The target is a cupin domain-containing protein from Alphaproteobacteria.

Target sequence, possibly a single domain of the protein: MVVASRSGAKLNMNIAALKEKLAADGFREIDVLEWEADRFNETHSHPYTARAYILSGTLTVDCGTEATTCGKGDEFTLEPNIPHTERAGPEGVKFVFGIKR

Starting nanobody, numbered sequentially along the chain: QVQLVESGGGLVQAGGSLRLSCAASRRNISRYAIAWFRQAPGKEREFVAKIEWIPGITTYGDSVKGRFTISRDNAEYLVYLQMDSLKPEDTAVYYCAALRSKYQSVDESDFEYWGQGTQVTVSS

Predicted structure:
């Protein structure tokens, strides 16, 4: 199963455009989230596809077999039901996200 | 801004089960963690359980861990507290509260929005 992935392409679109792109790709519950510096989310999973565009800071997602750090301009996608941890970097992280059920 | 309404409280025998619901306003709910607190007569408000709407992580107070389960409804903007193996000391008014997901806290003073509460009474 594909776990967290980084697209490799840097996106410089504004928040409204990123929200429209997520909606066009079938994502819902679209909003902007911010997590404080060094926030650590213990191992968990969720029954939806998550996609996020990093606006500032960094987010590291570790799926046990691989870990990916995403920064400003990066896209992150995580398939449903994959156990993982998340850690915000030393400056926190701000991102546009959506979920697809 | 965030409106929270609890329901499902009542009388239950020790050893029984009860399910509480917290209806949250659908707007911007993803920006919040939703928690349950409780306050027994003459006591300070006590943290019970919290769920981050995104990404769904749960946290439990020591006194309820293993007996209570917090969850969310995917479609209805509801948060549930399933309370099993109830004891008389679980008797309290139970409150639903919201905290901006930017922060991780179980301290009641950090929670911005509160419901009115629902009474749970556990008889021996």
């Amino acid at each position: 199963m594909v776990v967290a992935s980084r697209s490799g392409a840097k996106l410089n679109m504004n928040i409204a455009a990123l929200k429209e792109k997520l909606a066009a790709d079938g994502f819902r519950e679209i909003d902007v989230l911010e997590w404080e510096a060094d926030r650590f989310n213990e191992t968990h999973s969720h029954p939806y596809t998550a996609r996020a565009y990093i606006l500032s800071g960094t987010l590291t997602v570790d799926c046990g077999t691989e870990a990916t750090t995403c920064g400003k301009g990066d896209e992150f996608t995580l398939e449903p039901n994959i156990p993982h941890t998340e850690r915000a970097g030393p400056e926190g992280v701000k991102f546009v996200f959506g979920i697809k059920r | 801004q965030v409106q929270l309404v609890e329901s499902g409280g009542g009388l239950v025998q020790a050893g029984g089960s009860l399910r509480l619901s917290c209806a949250a306003s659908r707007r911007n709910i993803s920006r919040y963690a939703i928690a349950w607190f409780r306050q027994a007569p003459g006591k300070e408000r006590e943290f019970v359980a919290k769920i981050e709407w995104i990404p769904g992580i749960t946290t439990y107070g020591d006194s309820v861990k293993g007996r209570f389960t917090i969850s969310r409804d995917n479609a209805e903007y509801l948060v549930y507290l399933q309370m099993d193996s109830l004891k008389p000391e679980d008797t309290a008014v139970y409150y639903c509260a919201a905290l901006r997901s930017k922060y991780q806290s179980v301290d009641e003073s950090d929670f911005e929005y509160w419901g009115q509460g629902t009474q749970v009474t556990v008889s021996s």

Every structure and effect described here comes from a computed model of the complex, and none has been measured.

The first variant makes the change S101G in the binder's CDR3, where Ser101 forms a backbone hydrogen bond with the target's Arg39. The change is predicted to strongly disfavor binding, so the starting design remains the parent sequence. The model can no longer place the nanobody with confidence. Glycine could make the same backbone bond, so the likely problem is its flexibility, which may loosen the loop that presents that bond.

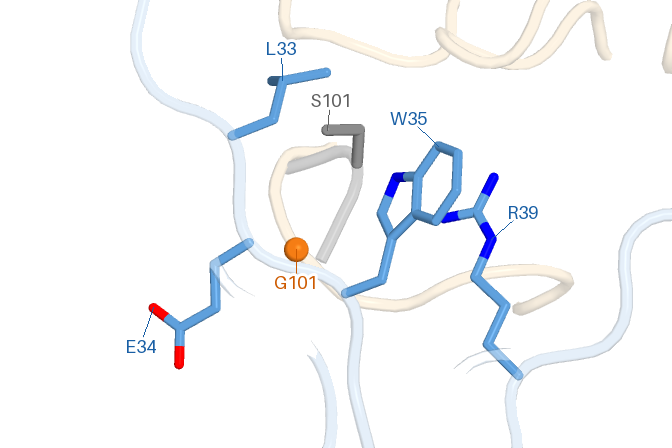
S101G laid onto the parent's pose near target Leu33, Glu34, Trp35 and Arg39, with the old side chain in gray, the new one in orange and target residues in blue. The close-ups each come from a single predicted structure, whose polar contacts are dashed; the description keeps to bonds found in a majority of the models.

Next, S101I is paired with Y103A. Besides Ser101 and its bond to Arg39, this replaces a CDR3 tyrosine that only grazes the target's Glu36 and Arg39. The way I see it, the pair is a large loss for predicted binding. Again no reliable pose emerges. A branched isoleucine may crowd the loop, or removing the tyrosine ring may leave it unsupported, but the two effects cannot be separated.

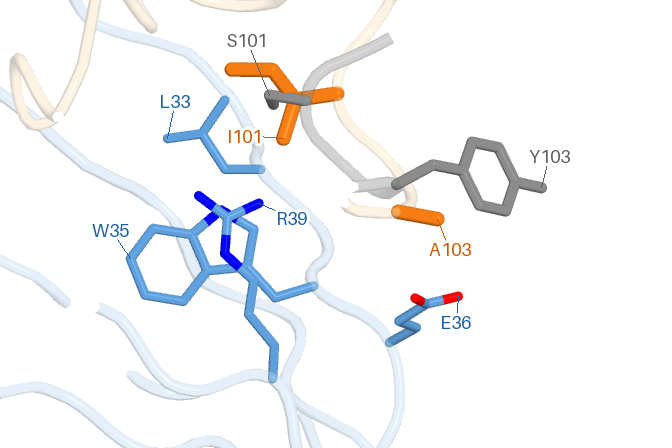
S101I and Y103A beside target Leu33, Trp35, Glu36 and Arg39.

P55R moves to CDR2, where the binder's Pro55 rests against the target's His44. Predicted affinity goes up, and this variant becomes the parent sequence. Arg55 lies along the target's Leu33, Trp35 and Phe97, forms a salt bridge with Glu86, and makes a hydrogen bond to His44 and a backbone hydrogen bond with Tyr48. Arginine probably suits the site because its long stem can cover nonpolar surface while its charged tip reaches an acid. That appears to outweigh the nearby positive charge of target Arg39. Other contacts shift too: binder Ser30 gains a hydrogen bond to target Asp31, while binder Asn74 loses one to target Arg101.

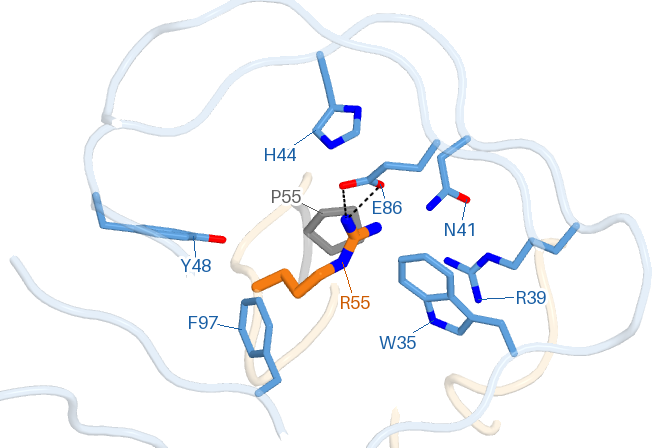
P55R among target Trp35, Arg39, His44, Tyr48, Glu86 and Phe97.

R31K and K102R exchange basic residues in CDR1 and CDR3. The binder's Arg31 has a salt bridge with the target's Asp31, while its Lys102 lies against target Trp35 and Glu36 and pairs backbone to backbone with Glu36. Together the changes favor binding in the model, and both are carried forward. Lys31 keeps the salt bridge and adds a hydrogen bond to the backbone of target Val32. Arg102 keeps the backbone pairing and forms a salt bridge with target Glu34. Either new polar contact could explain the gain, so neither change gets the credit alone.

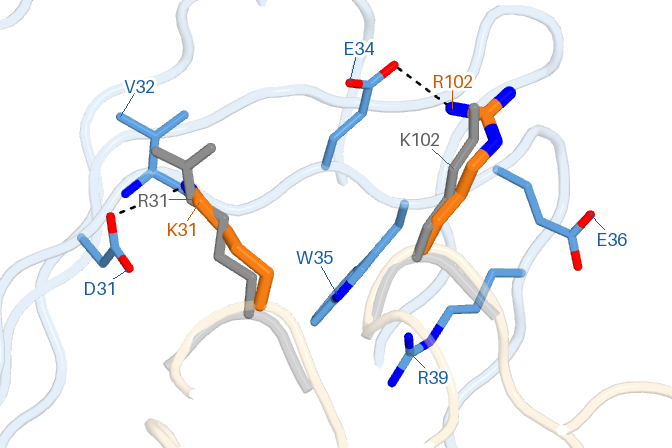
R31K and K102R along target Asp31, Val32, Glu34, Trp35 and Glu36.

The following variant combines S30I with I57Y. In the parent sequence, Ser30 hydrogen bonds to the target's Asp31, and Ile57 sits against the target's His44 and His46. I read this as a large loss for predicted binding, and the pair is dropped. The model finds no dependable arrangement for the complex. Isoleucine cannot replace serine's hydrogen bond, and tyrosine may be too bulky beside the histidines. Either or both could be responsible.

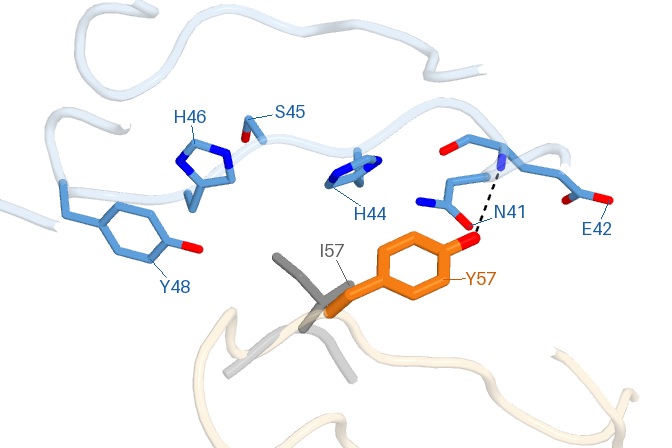
I57Y near target Asn41, His44, His46 and Tyr48.

R100N alters a CDR3 arginine that has no lasting contact with the target. Predicted affinity stays about flat, and the parent sequence is kept. Asn100 makes no stable contact either, although binder Arg102 now also leans on target Glu34. The charge at position 100 seems to matter little.

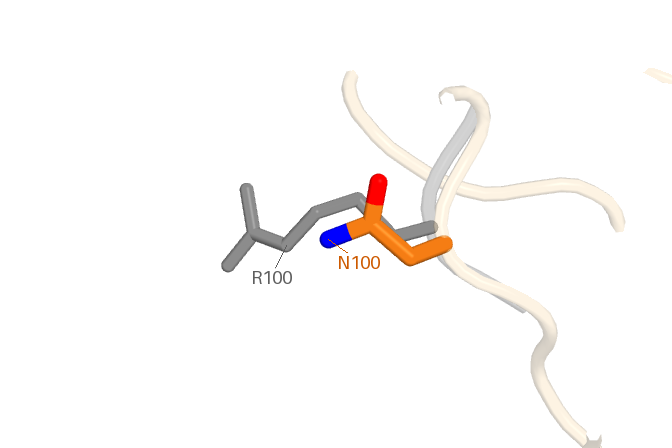
R100N, with no target residue close enough to be drawn.

Y103E replaces the binder's Tyr103, which now rests on target Glu36 and makes a backbone hydrogen bond with target Arg39. The change heavily disfavors binding in the model and is set aside. The variant has no well-defined pose. A plausible reason is that it puts a negative charge next to Glu36, on a stretch of target that also carries Glu34.

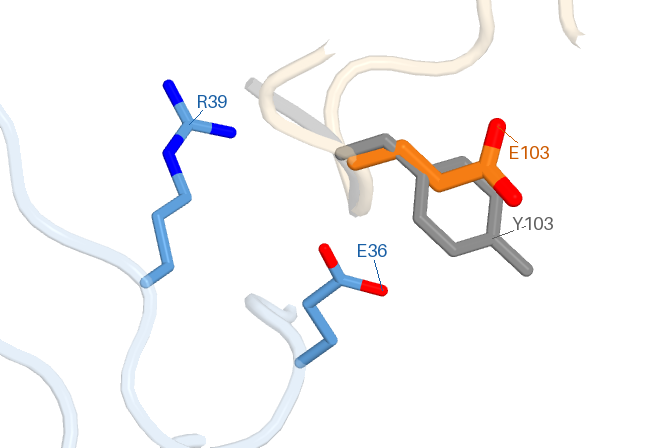
Y103E beside target Glu36 and Arg39.

S30R returns to the CDR1 serine that hydrogen bonds to the target's Asp31. To my eye this is a gain for predicted binding, and it joins the parent sequence. Arg30 turns the hydrogen bond into a salt bridge, and binder Ile54 picks up contact with target Leu33. Pairing the aspartate with a full positive charge is the likely benefit.

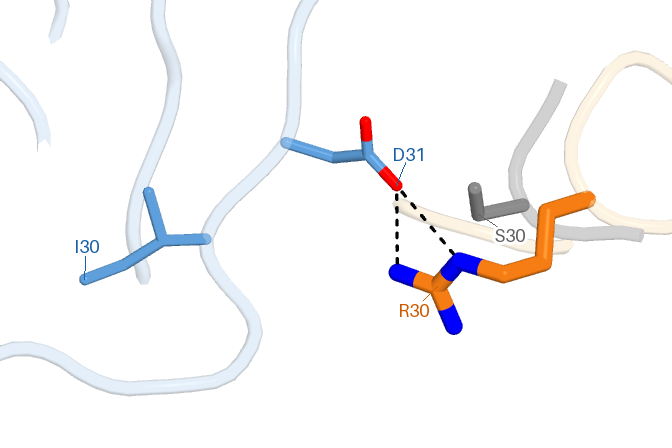
S30R next to target Ile30 and Asp31.

V106T changes a CDR3 valine that makes no regular contact with the target. Expected affinity is essentially level, so the change is not kept. Threonine is close to valine in size and shape, and it too stays clear of the target, which probably explains the indifference.

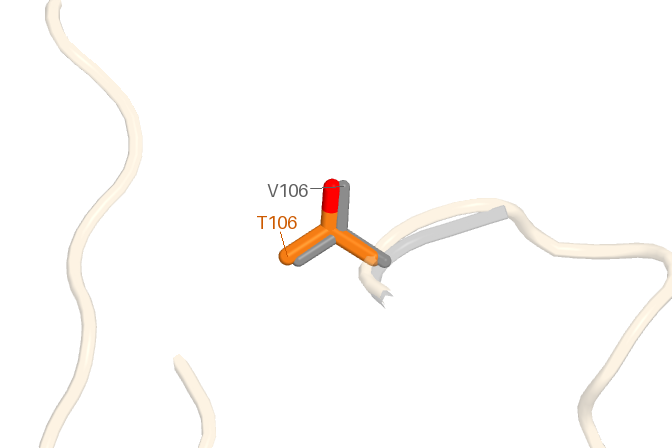
V106T, with no target residue near enough to show.

Y103K and Q104H alter neighboring CDR3 positions. Tyr103 has its contact with target Glu36 and its backbone bond with Arg39, while Gln104 lies against Arg39 and hydrogen bonds to target Asn41. The pair has a neutral influence on predicted binding, and the parent sequence stands. Lys103 preserves the backbone bond but gives up the contact with Glu36, and binder Arg102 comes away from target Trp35. His104 stays against Arg39 and hydrogen bonds to target Glu42 instead. An aromatic ring at 103 thus seems dispensable in this combination, perhaps because lysine is flexible and suits the acidic surroundings.

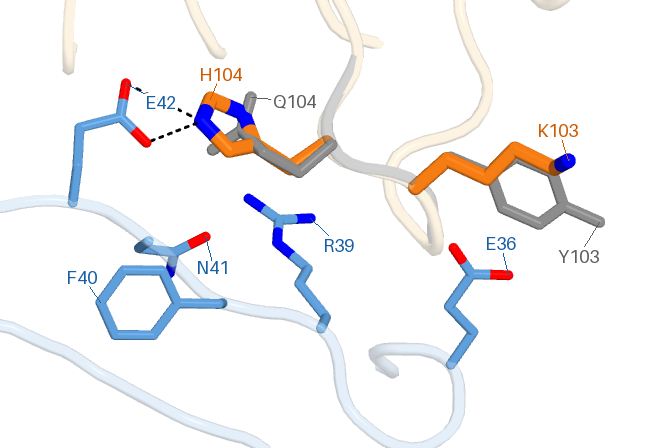
Y103K and Q104H near target Glu36, Arg39, Asn41 and Glu42.

Y103W puts a larger ring in place of the same tyrosine, which touches target Glu36 and Arg39. As I see it, this is a severe loss for predicted binding, and Tyr103 stays. The model cannot settle on a pose. Tryptophan's rigid double ring may not fit where tyrosine or a pliable lysine can, possibly disturbing the backbone bond with Arg39.

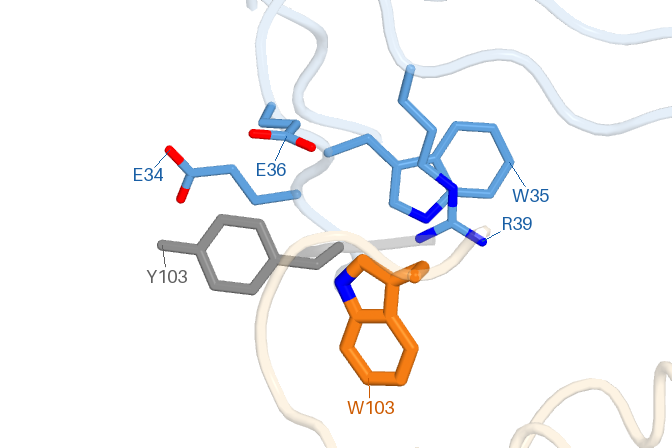
Y103W laid onto the parent's pose near target Glu34, Trp35, Glu36 and Arg39.

G56D adds a side chain in CDR2 between Arg55 and Ile57, where the glycine has no persistent target contact. Computed affinity falls sharply, and the change is discarded. Asp56 only brushes the target's Tyr48 and Arg101, while binder Ile57 loses its contact with target His46. Glycine allows backbone angles that other residues find costly, so it may be shaping the loop for its neighbors.

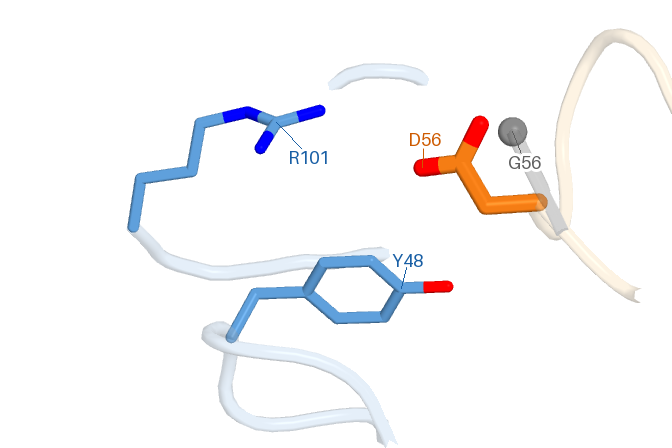
G56D near target Tyr48 and Arg101.

Another variant combines G56D with Y103K, replacing both the noncontacting glycine and the tyrosine that touches target Glu36 and Arg39. The combination is predicted to strongly disfavor binding and is not carried forward. This time Asp56 forms a salt bridge with target Arg101, and Lys103 retains the tyrosine's contacts. Yet binder Ile57 again loses His46, and binder Arg102 loses Trp35. Since G56D does similar harm alone, it is the likelier cause, and a new salt bridge appears unable to make up for it.

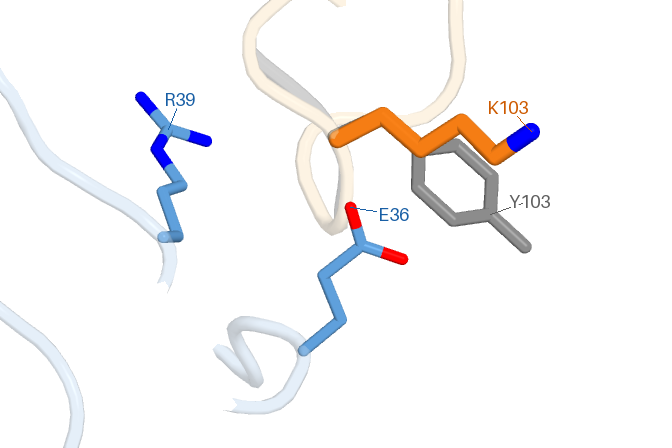
Y103K beside target Glu36 and Arg39.

R55K swaps one positive residue for another. The binder's Arg55 covers target Leu33, Trp35 and Phe97, makes a backbone bond with Tyr48 and pairs with Glu86. I count this as a major loss for predicted binding, so the arginine stays. With lysine there is no trustworthy pose, which suggests that charge alone is insufficient. Arginine reaches farther and ends in a flat group that can lie against aromatic rings while donating hydrogen bonds.

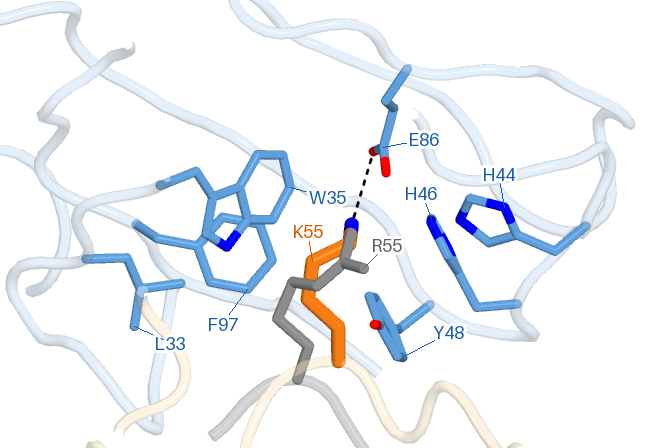
R55K among target Leu33, Trp35, His44, Tyr48, Glu86 and Phe97.

R55V puts a short, nonpolar side chain in place of that arginine, with its nonpolar contacts and its salt bridge to target Glu86. Predicted affinity drops steeply, and the parent sequence is unchanged. Val55 still touches target Trp35 and Phe97 and keeps the backbone bond with Tyr48, but it reaches neither Leu33 nor Glu86. Binder Ile57 shifts from His46 toward Asn41, and binder Tyr103 loses its bond with Arg39. Partial nonpolar contact seems a poor substitute for arginine's full reach.

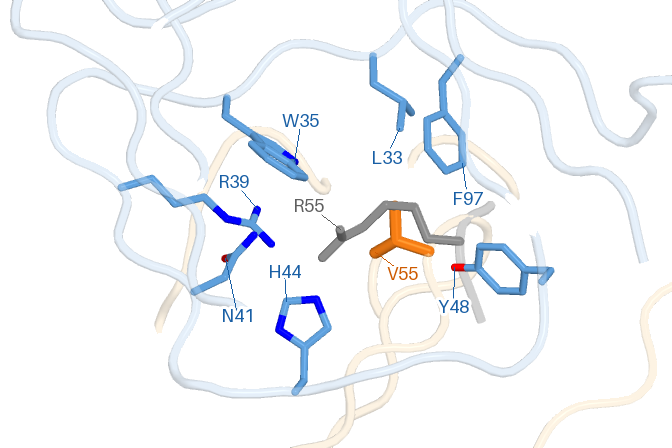
R55V among target Leu33, Trp35, Arg39, Tyr48 and Phe97.

R55P with R102V restores the original proline and shortens a CDR3 side chain. In the parent sequence, Arg55 pairs with target Glu86, while Arg102 pairs with Glu34 and lies against Trp35 and Glu36. The changes markedly disfavor binding in the model, and neither is kept. Pro55 touches target Trp35 and His44, and Val102 retains nonpolar contact and the backbone pairing with Glu36. Both salt bridges are gone, however, as is the one between binder Arg30 and target Asp31. Proline's earlier showing suggests it accounts for part of the loss, but valine's share is unknown.

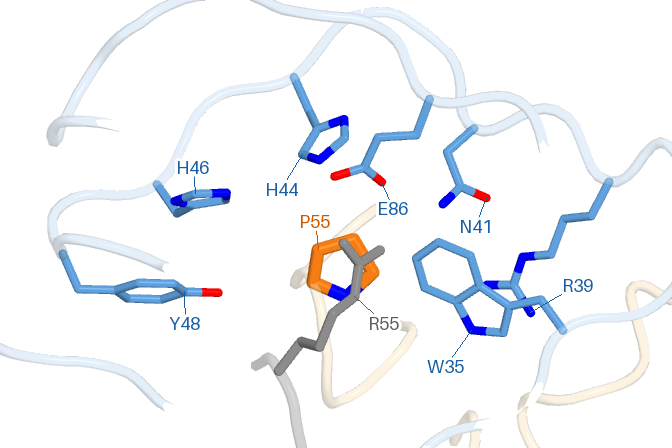
R55P near target Trp35, Arg39, His44, Tyr48 and Glu86.

The best design overall carries S30R, R31K, P55R and K102R. It has a confidently modelled interface and is predicted to bind far better than the starting nanobody.

Final sequence: QVQLVESGGGLVQAGGSLRLSCAASRRNIRKYAIAWFRQAPGKEREFVAKIEWIRGITTYGDSVKGRFTISRDNAEYLVYLQMDSLKPEDTAVYYCAALRSRYQSVDESDFEYWGQGTQVTVSS

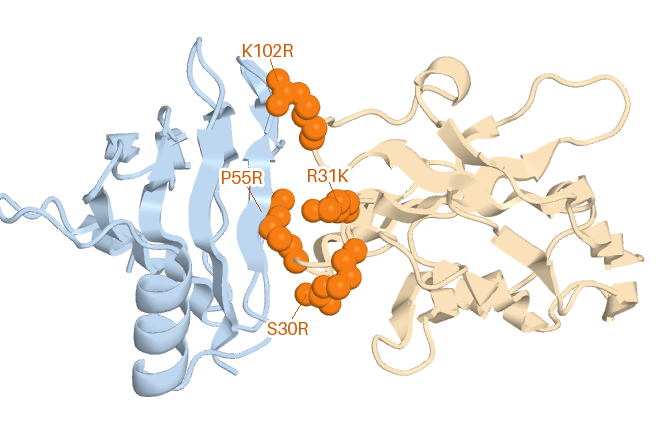
The final complex, with the target in pale blue, the binder in pale orange and the side chains that differ from the start as orange spheres.

For this target, the predictions favor long, positive side chains that reach its acidic residues. The clearest case is arginine at binder position 55, which covers target Leu33, Trp35 and Phe97 and pairs with Glu86. Lysine, valine and proline all fall short there. Arginine is also favored at 30, facing target Asp31. Arg102 pairs with target Glu34, though its benefit is seen only together with Lys31.

Around these charges, the favored design keeps binder Glu52 paired with target Arg39, Ile54 against Leu33 and Phe97, and Ile57 against His44 and His46. CDR3 contributes backbone hydrogen bonds with target Glu36 and Arg39 through positions 101 to 103, with serine preferred at 101 and tyrosine a good fit at 103. Lysine at 103 is tolerated alongside histidine at 104, and positions 100 and 106 each accept the substitution tried.

The predictions argue against glycine at 101, glutamate or tryptophan at 103, and aspartate in place of Gly56. Those results suggest preserving the shape of the binding loops, even at a position that does not touch the target.